The target is isopropylmalate/homocitrate/citramalate synthase from Cyanophyceae, or possibly one domain of it.

Target sequence: MKDHATFIAPCSTYRGVVRPENLVFNANLQEFAQRVGFICNLETNGKLSPEEAFHELQSLWASLEGSYENLGVGQEPFGSNPQ

Starting antibody Fv, numbered sequentially along each chain: VH: QVQLVQSGAEVKKPGASVKVSCKASGYTDTDYLINWMRQAPGQGLEWMGWIFVVTLYTTYADKFQGRVTFTLDTSISTAYMELSRLRSDDTAVYYCARLDVFSLYIKLDKWGQGTLVTVSS VL: DVVMTQSPLSLPVTLGQPASISCRSSQSLVLRNGNNSLHWYLQKPGQSPQLLIYLASKRLWGVPDRFSGSGSGTDFTLKISRVEAEDVGVYYCMQLKRLIITFGQGTKLEIK

Predicted complex (target, then binder):
Amino acid sequence: MKDHATFIAPCSTYRGVVRPENLVFNANLQEFAQRVGFICNLETNGKLSPEEAFHELQSLWASLEGSYENLGVGQEPFGSNPQ
Amino acid sequence: QVQLVQSGAEVKKPGASVKVSCKASGYTDTDYLINWMRQAPGQGLEWMGWIFVVTLYTTYADKFQGRVTFTLDTSISTAYMELSRLRSDDTAVYYCARLDVFSLYIKLDKWGQGTLVTVSS
Amino acid sequence: DVVMTQSPLSLPVTLGQPASISCRSSQSLVLRNGNNSLHWYLQKPGQSPQLLIYLASKRLWGVPDRFSGSGSGTDFTLKISRVEAEDVGVYYCMQLKRLIITFGQGTKLEIK
Repeated sequence: MKDHATFIAPCSTYRGVVRPENLVFNANLQEFAQRVGFICNLETNGKLSPEEAFHELQSLWASLEGSYENLGVGQEPFGSNPQ
Repeated sequence: QVQLVQSGAEVKKPGASVKVSCKASGYTDTDYLINWMRQAPGQGLEWMGWIFVVTLYTTYADKFQGRVTFTLDTSISTAYMELSRLRSDDTAVYYCARLDVFSLYIKLDKWGQGTLVTVSS
Repeated sequence: DVVMTQSPLSLPVTLGQPASISCRSSQSLVLRNGNNSLHWYLQKPGQSPQLLIYLASKRLWGVPDRFSGSGSGTDFTLKISRVEAEDVGVYYCMQLKRLIITFGQGTKLEIK
């Protein structure tokens, strides 16, 4: 069961290139993975229909995609110092 | 539904420190940043930085680096901004604002009411 | 560092007339998906700033349709088709690219 401490500290420490957008995206990605697991468990246990599980995944993916796009992850600065 | 309520006005002498609180109310379990801004009387908005509530990672604007510290008490959903070695030109209204970062659209739309900090001899 | 420049800094306008505020960025604000990380705020007298337009052209729910935003790259415009008394205040553009925030200087809109 996920508790309050898990919300504050991600399961795994980010060890990639340290930039604000990368740190934030990594936390979102770890949360995405946990929520996918929850959706899978609920569907497996008959608490979600396959259609409901698919809809939940679509919504969750939209949020992750929004995070990726809006944070500019991996995007090079436009016109890097055009001297 | 989410509201940010800040601590009350403060009067400080030069050289002191001030700690402004920002308490979130309402339900939230999404990833977000708490941004801090300030606004000197008659002046524009100035960004000071943010704290990420998930990792407690902080980013400070260059001009405040070394003087400002952001912290979070998750047990009471309260973020803090502490500014040290106060000068008279630190007199301003200080705002917190919440930015949701696990979301289809990025919007900085939830602001606290502001906290006036007056630094005077 | 990104510099945000607004013009005009003072905008007296007659009730019912259009108003236009310009914002220029020293660097492109375009994101990979074609959106621009440029946002518009109104700070009414004695209040916290309130978001009007996000991602250059998207109105926040509840914002009247007389407000519109446009522009791309480095040049952006906020338009008010017919100014009302409640529109008085200071307008700020703000960029948020890569989670680093910069505000413009503000444009004070007043009724003449």

All structures and binding changes here are computed by a model that predicts and rates each interface, not measured.

Step 1. What happens to binding with heavy-chain D31N and light-chain K97L?

Prediction: The modelled interface improves. Heavy-chain Asp31 sits near the target's Glu31, pairing two negative charges. Neutral Asn removes that repulsion and hydrogen bonds to target Asn28 and the backbone of Ala27. Light-chain position 97 has little contact before or after, so D31N is the likelier cause, though it is not tested alone. Both mutations enter the parent sequence, on which the next variant is built.

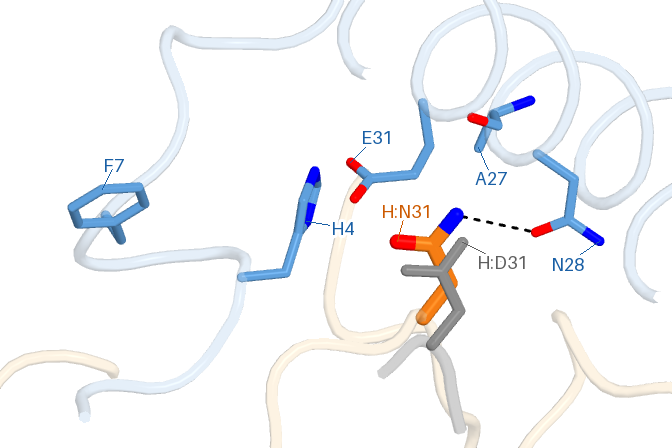
Heavy-chain D31N near target Ala27, Asn28 and Glu31, with the old side chain gray, the new one orange and target residues blue. Each close-up shows one of several predicted models, with close polar atoms joined by dashes; the text goes by what most predictions agree on, which may be fewer bonds.

Step 2. How does light-chain R32L/L99I compare with the parent sequence?

Prediction: It scores about the same and is not kept. Light-chain Leu32 still rests against target Gln75 but lacks the hydrogen bonds that Arg makes to Tyr68, Val73 and Gln75, suggesting that these are dispensable here. Light-chain Ile99, an isomer of Leu, covers the same hydrophobic target residues, Val24 and Leu71.

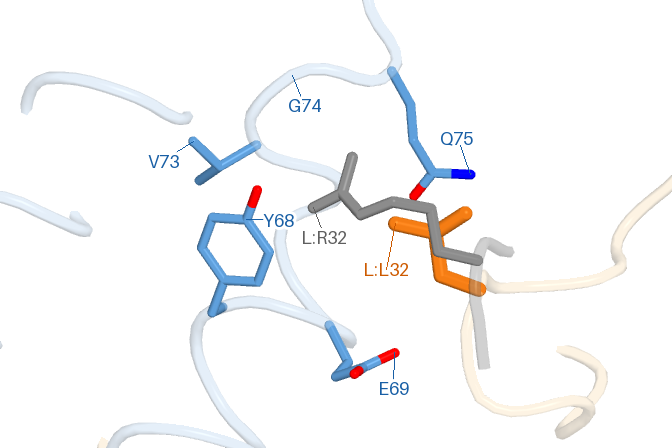
Light-chain R32L beside target Tyr68, Glu69, Val73 and Gln75.

Step 3. What follows from heavy-chain T28S/F52P/S103R with light-chain L55M?

Prediction: Computed affinity decreases sharply, and the parent sequence stands. The model cannot place this variant reliably, so only the old contacts offer clues. Heavy-chain Phe52 covers target Leu23, Val24 and Ala27, a patch Pro probably cannot fill. Heavy-chain Ser103 lies backbone to backbone with target Ser67, where Arg may be too bulky. The other two positions have little contact, but no single mutation can be blamed.

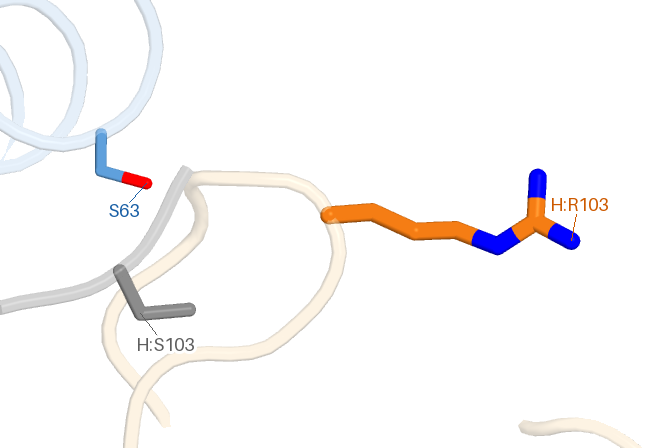
Heavy-chain S103R near target Ser63, with the variant laid onto the parent's pose.

Step 4. What does heavy-chain S103G do on its own?

Prediction: Modelled binding is essentially unchanged, so Ser stays. Gly keeps the backbone hydrogen bond to target Ser67 and adds one to Ser63, while the salt bridge from heavy-chain Asp29 to target Arg35 disappears. This CDR-H3 position appears to work through its backbone, with little need for a hydroxyl.

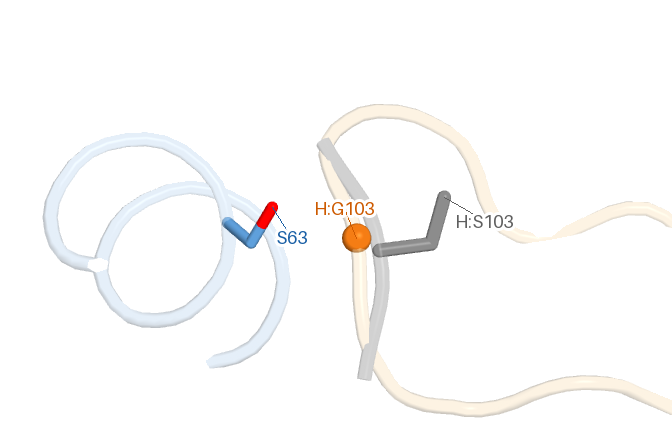
Heavy-chain S103G next to target Ser63.

Step 5. How does the antibody fare with heavy-chain N31E and light-chain L97V?

Prediction: It scores below the parent sequence and is set aside. The new heavy-chain Glu hydrogen bonds to the backbone of target Asn28, but gives up the bond to Ala27 and returns a negative charge to the neighborhood of target Glu31. Light-chain position 97 has no lasting contact either way. Repulsion is the likely explanation, consistent with the result for Asp.

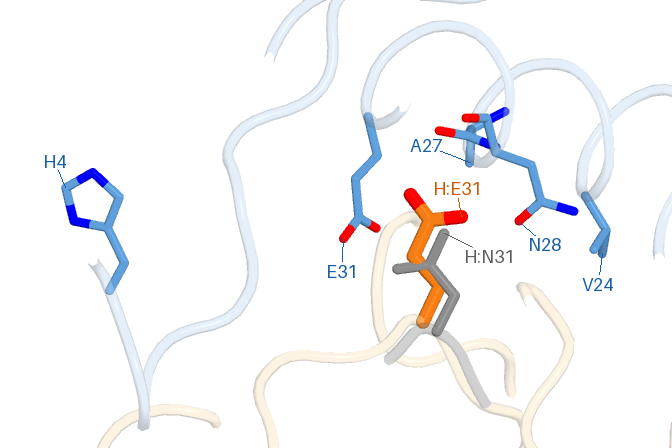
Heavy-chain N31E among target Ala27, Asn28 and Glu31.

Step 6. What is the effect of heavy-chain Y27L/F52Y with light-chain R32T/N35T?

Prediction: Expected binding is weaker, and none of the mutations is kept. The antibody shifts on the target. Heavy-chain Tyr52 brings a hydroxyl to a nonpolar patch and loses target Leu23, while heavy-chain Leu27 loses target Met1. The short light-chain Thr32 bonds to target Glu69 in place of Tyr68, Val73 and Gln75. Any of these changes could contribute.

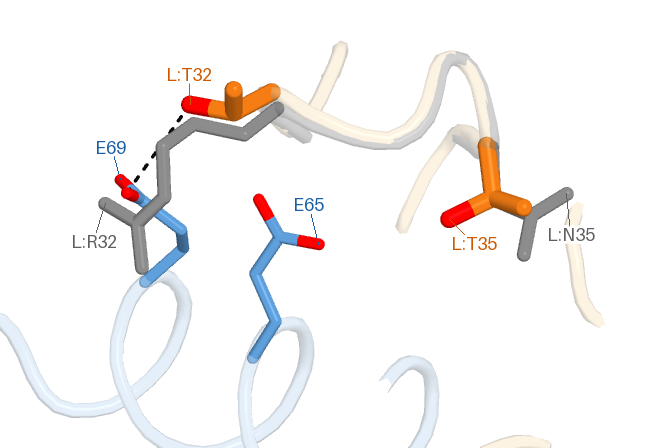
Light-chain R32T/N35T near target Glu65 and Glu69, with the parent laid onto the new pose.

Step 7. Where does heavy-chain D29N/F102L stand?

Prediction: It is roughly level with the parent sequence, which is retained. Heavy-chain Asn29 cannot form the salt bridge to target Arg35. Heavy-chain Leu102 still meets target Asn28, Glu31, Ser63 and Leu64, but falls short of Phe32 and Leu60. A smaller hydrophobic residue therefore seems acceptable in this pocket, and the salt bridge seems inessential.

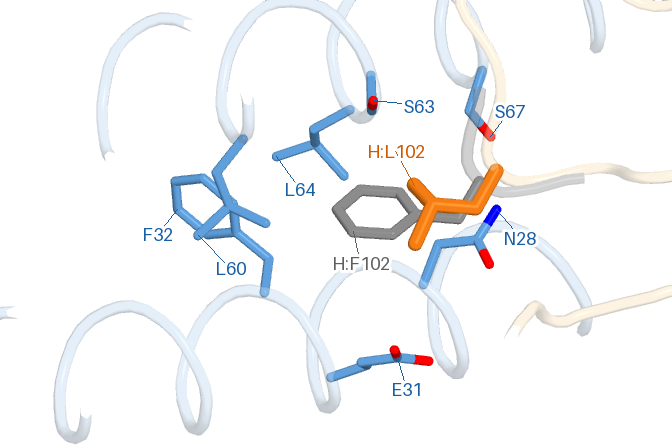
Heavy-chain F102L amid target Asn28, Phe32, Leu60 and Leu64.

Step 8. What comes of heavy-chain I106F?

Prediction: Computed affinity increases. Ile at this CDR-H3 position lies against target Asn70 and Leu71, and Phe keeps both while also reaching Ser67. The broad ring probably covers this helix face more fully, enough to outweigh any cost of losing the salt bridge between heavy-chain Asp29 and target Arg35. I106F joins the parent sequence.

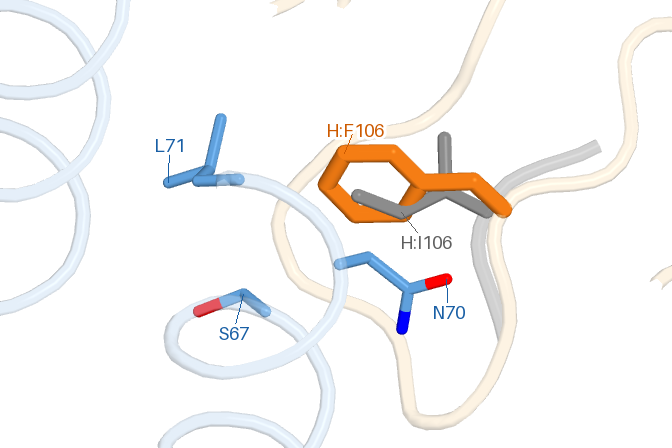
Heavy-chain I106F beside target Ser67, Asn70 and Leu71.

Step 9. How does the interface respond to heavy-chain T55I/F102L/S103V/L108Y?

Prediction: The modelled interface deteriorates badly, and the variant is dropped. The antibody repositions, heavy-chain Leu102 leaves its pocket, and heavy-chain Val101 and Val103 lack the backbone bonds to target Asn28 and Ser67. Since F102L is tolerated in step 7, it is unlikely to explain this alone. One possibility is that the branched Val103 distorts the loop, which Leu then fails to anchor.

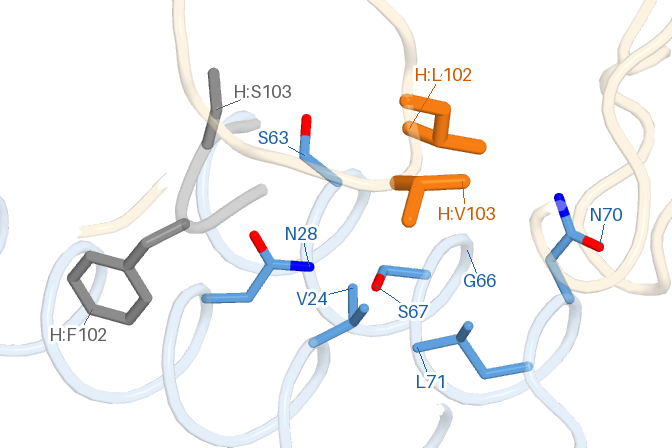
Heavy-chain F102L/S103V near target Asn28, Ser63 and Ser67, with the parent laid onto the new pose.

Step 10. What results from heavy-chain T55S/V101I/L104P with light-chain L99Y?

Prediction: This variant scores below the parent sequence and is not carried forward. Heavy-chain Pro104, which has no backbone NH, loses the bond to target Asn70. Light-chain Tyr99 leaves target Val24 and bonds to Ser67. The binding geometry shifts, and heavy-chain Ser103 and Phe106 both lose that same serine. Larger residues at light-chain 99 and heavy-chain 101 may crowd the site, although their effects cannot be separated from the others.

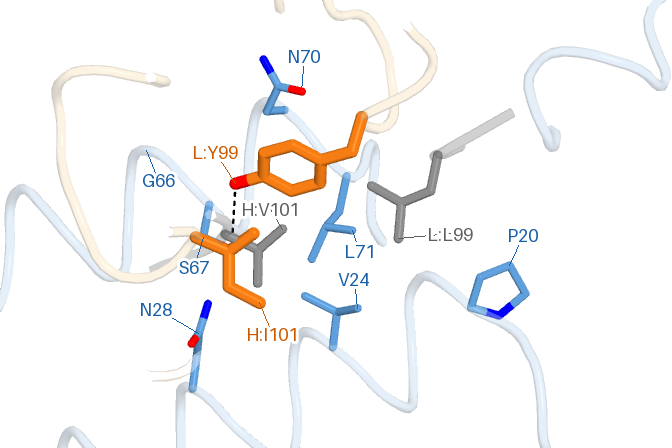
Light-chain L99Y and heavy-chain V101I around target Val24, Asn28, Ser67 and Leu71.

Step 11. What does heavy-chain F52W do?

Prediction: Modelled binding is much weaker, so Phe remains. Trp touches the same target residues, Leu23, Val24 and Ala27, so its own contacts do not explain the drop. Nearby, heavy-chain Asn31 loses its bond to target Ala27, and heavy-chain Val54 moves from target Cys11 to Pro10. The larger ring may be pushing the neighboring loops out of place.

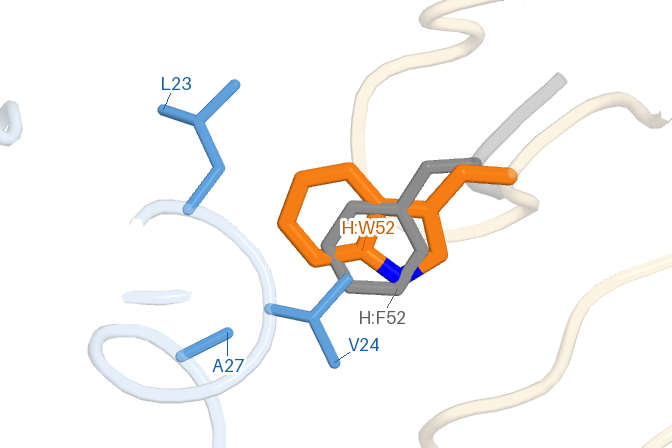
Heavy-chain F52W against target Leu23, Val24 and Ala27.

Step 12. How does heavy-chain Y57F/V101L/L104K with light-chain L55G compare?

Prediction: It scores above the parent sequence and replaces it. Heavy-chain Phe57 adds target Pro20 to its contacts with Val18 and Leu23, and heavy-chain Leu101 keeps the contacts of Val. Heavy-chain Lys104 stays on target Ala62 but loses the backbone bond to Asn70, while light-chain Gly55 gives up a glancing contact with that asparagine. These modest changes do not reveal the source of the gain.

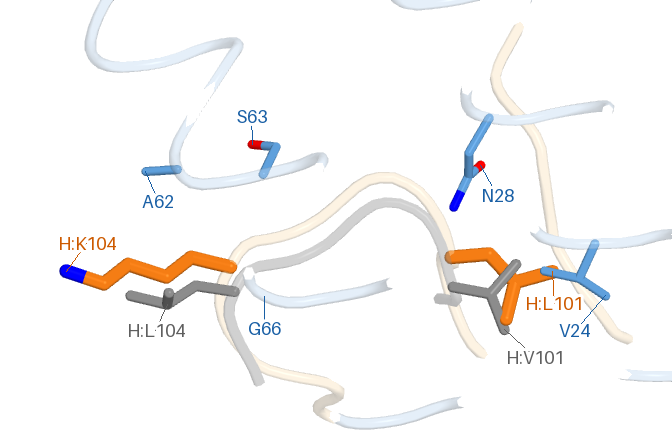
Heavy-chain V101L/L104K near target Val24, Asn28 and Ala62.

Step 13. What happens with heavy-chain F57Y?

Prediction: Computed affinity holds about steady, and Phe is kept. Tyr retains target Pro20 and Leu23 but loses Val18, and light-chain Arg98 loses its salt bridge to target Glu21. Either ring seems to suit this CDR-H2 position, which argues against Y57F as the main cause of the previous gain.

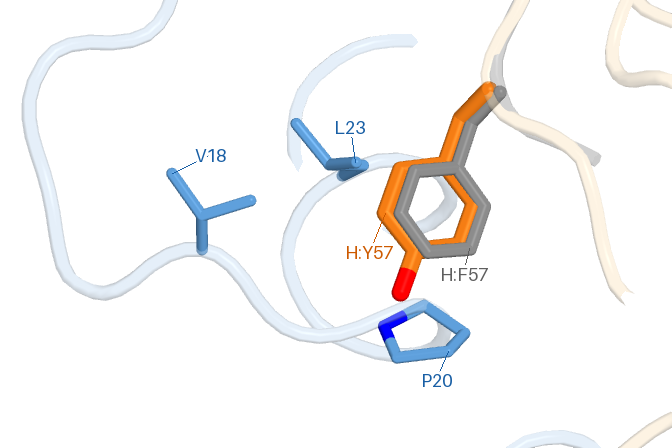
Heavy-chain F57Y beside target Val18, Pro20 and Leu23.

Step 14. What is the outcome of heavy-chain T30N/T55I?

Prediction: Expected affinity decreases, leaving the parent sequence in place. Heavy-chain Thr30 hydrogen bonds to target Glu31, whereas Asn only grazes Ile8. Heavy-chain Asn31 also loses its backbone bond to that glutamate, and heavy-chain Asp29 now sits close to its negative charge. Heavy-chain Ile55 makes fuller contact with target Leu23, but this apparently cannot offset the disturbed polar network of CDR-H1.

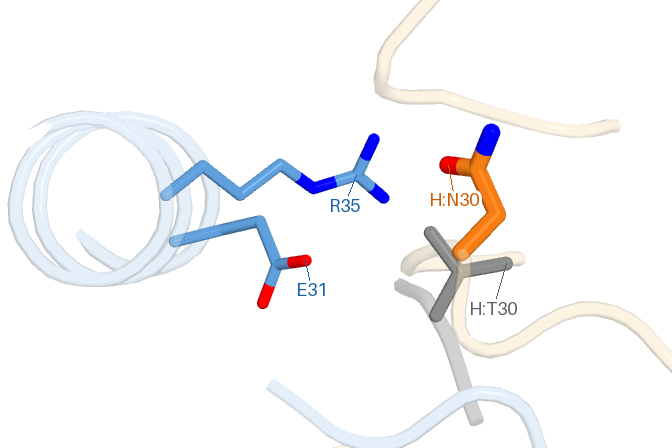
Heavy-chain T30N near target Glu31 and Arg35.

Step 15. How does heavy-chain F102R affect binding?

Prediction: The modelled interface deteriorates severely, and Phe stays. Its ring sits between two target helices, touching Asn28, Glu31 and Phe32 on one and Leu60, Ser63 and Leu64 on the other. Arg loses all this packing and lies near target Arg35. A charged group probably suits neither the hydrophobic floor of the pocket nor the positive charge at its rim.

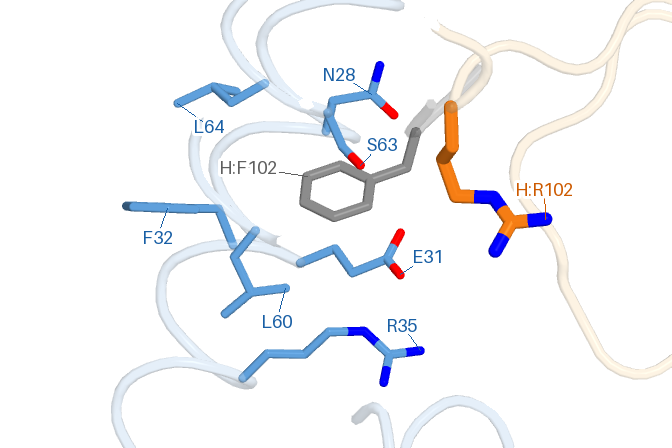
Heavy-chain F102R among target Phe32, Arg35, Leu60 and Leu64.

Step 16. What follows from heavy-chain S103N?

Prediction: There is no appreciable change in modelled binding, so Ser is retained. In the current parent sequence it only brushes target Ser63, Gly66 and Ser67, while Asn forms a backbone hydrogen bond with Ser67. As with Gly, an extra backbone bond here brings no evident benefit.

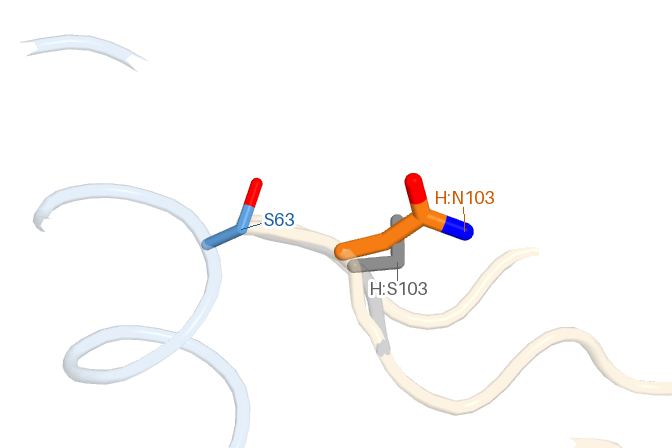
Heavy-chain S103N next to target Ser63.

Step 17. What is the effect of heavy-chain V53N/L101V?

Prediction: Expected binding is stronger, and both mutations are kept. Heavy-chain position 53 has no persistent target contact with either residue, and heavy-chain Val101, like Leu, touches target Val24 and bonds through its backbone to Asn28. Heavy-chain Asn31 gains packing against target Glu31, hinting at a subtle loop adjustment, but the direct contacts leave the gain unexplained.

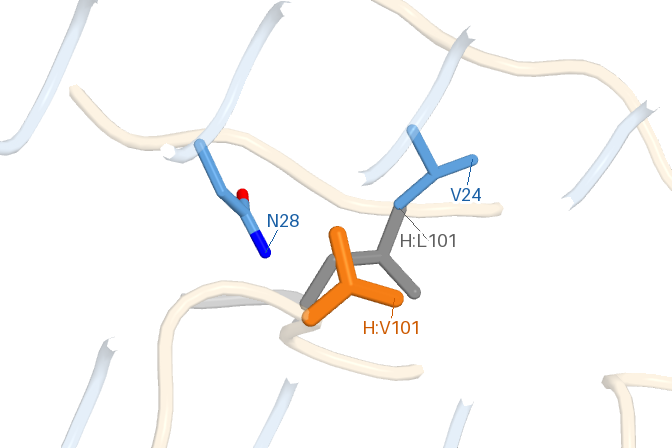
Heavy-chain L101V beside target Val24 and Asn28.

The best design overall comes from step 17, with predicted binding far stronger than at the start. It carries heavy-chain D31N/V53N/Y57F/L104K/I106F and light-chain L55G/K97L, with heavy-chain position 101 back at Val.

Final sequence: VH: QVQLVQSGAEVKKPGASVKVSCKASGYTDTNYLINWMRQAPGQGLEWMGWIFNVTLFTTYADKFQGRVTFTLDTSISTAYMELSRLRSDDTAVYYCARLDVFSKYFKLDKWGQGTLVTVSS VL: DVVMTQSPLSLPVTLGQPASISCRSSQSLVLRNGNNSLHWYLQKPGQSPQLLIYGASKRLWGVPDRFSGSGSGTDFTLKISRVEAEDVGVYYCMQLLRLIITFGQGTKLEIK

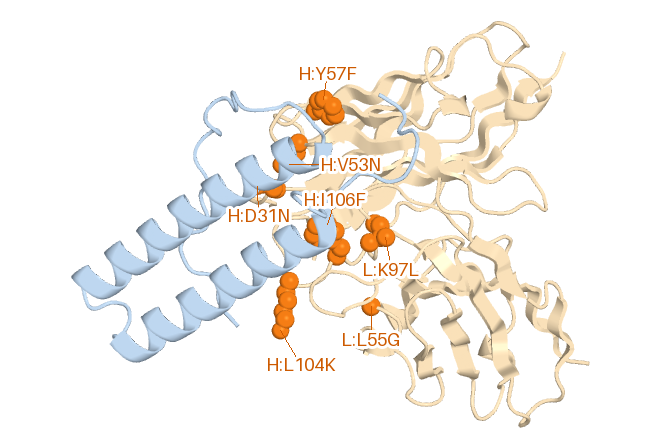
The whole final complex, with the target pale blue, the antibody pale orange and side chains that differ from the start as orange spheres.

Against this target, the predictions favor well-fitted hydrophobic side chains on its helices. On the heavy chain, Phe102 fills the pocket lined by target Phe32, Leu60 and Leu64, Phe106 covers target Ser67, Asn70 and Leu71, and Phe52 lies over target Val24 and Ala27. Heavy-chain position 57 accepts Phe or Tyr, 101 accepts Val or Leu, and 103 accepts Ser, Gly or Asn. Around target Glu31, they favor neutral hydrogen bonding from heavy-chain Thr30 and Asn31. The light chain adds aliphatic packing through Leu99 and polar contacts through Arg98 and Arg32, though the latter appears replaceable.

The predictions most clearly disfavor Arg at heavy-chain 102 and Trp at heavy-chain 52, each tested alone. Combined mutations suggest, less firmly, avoiding an acidic residue at heavy-chain 31, Arg or Val at heavy-chain 103, and Tyr at light-chain 99.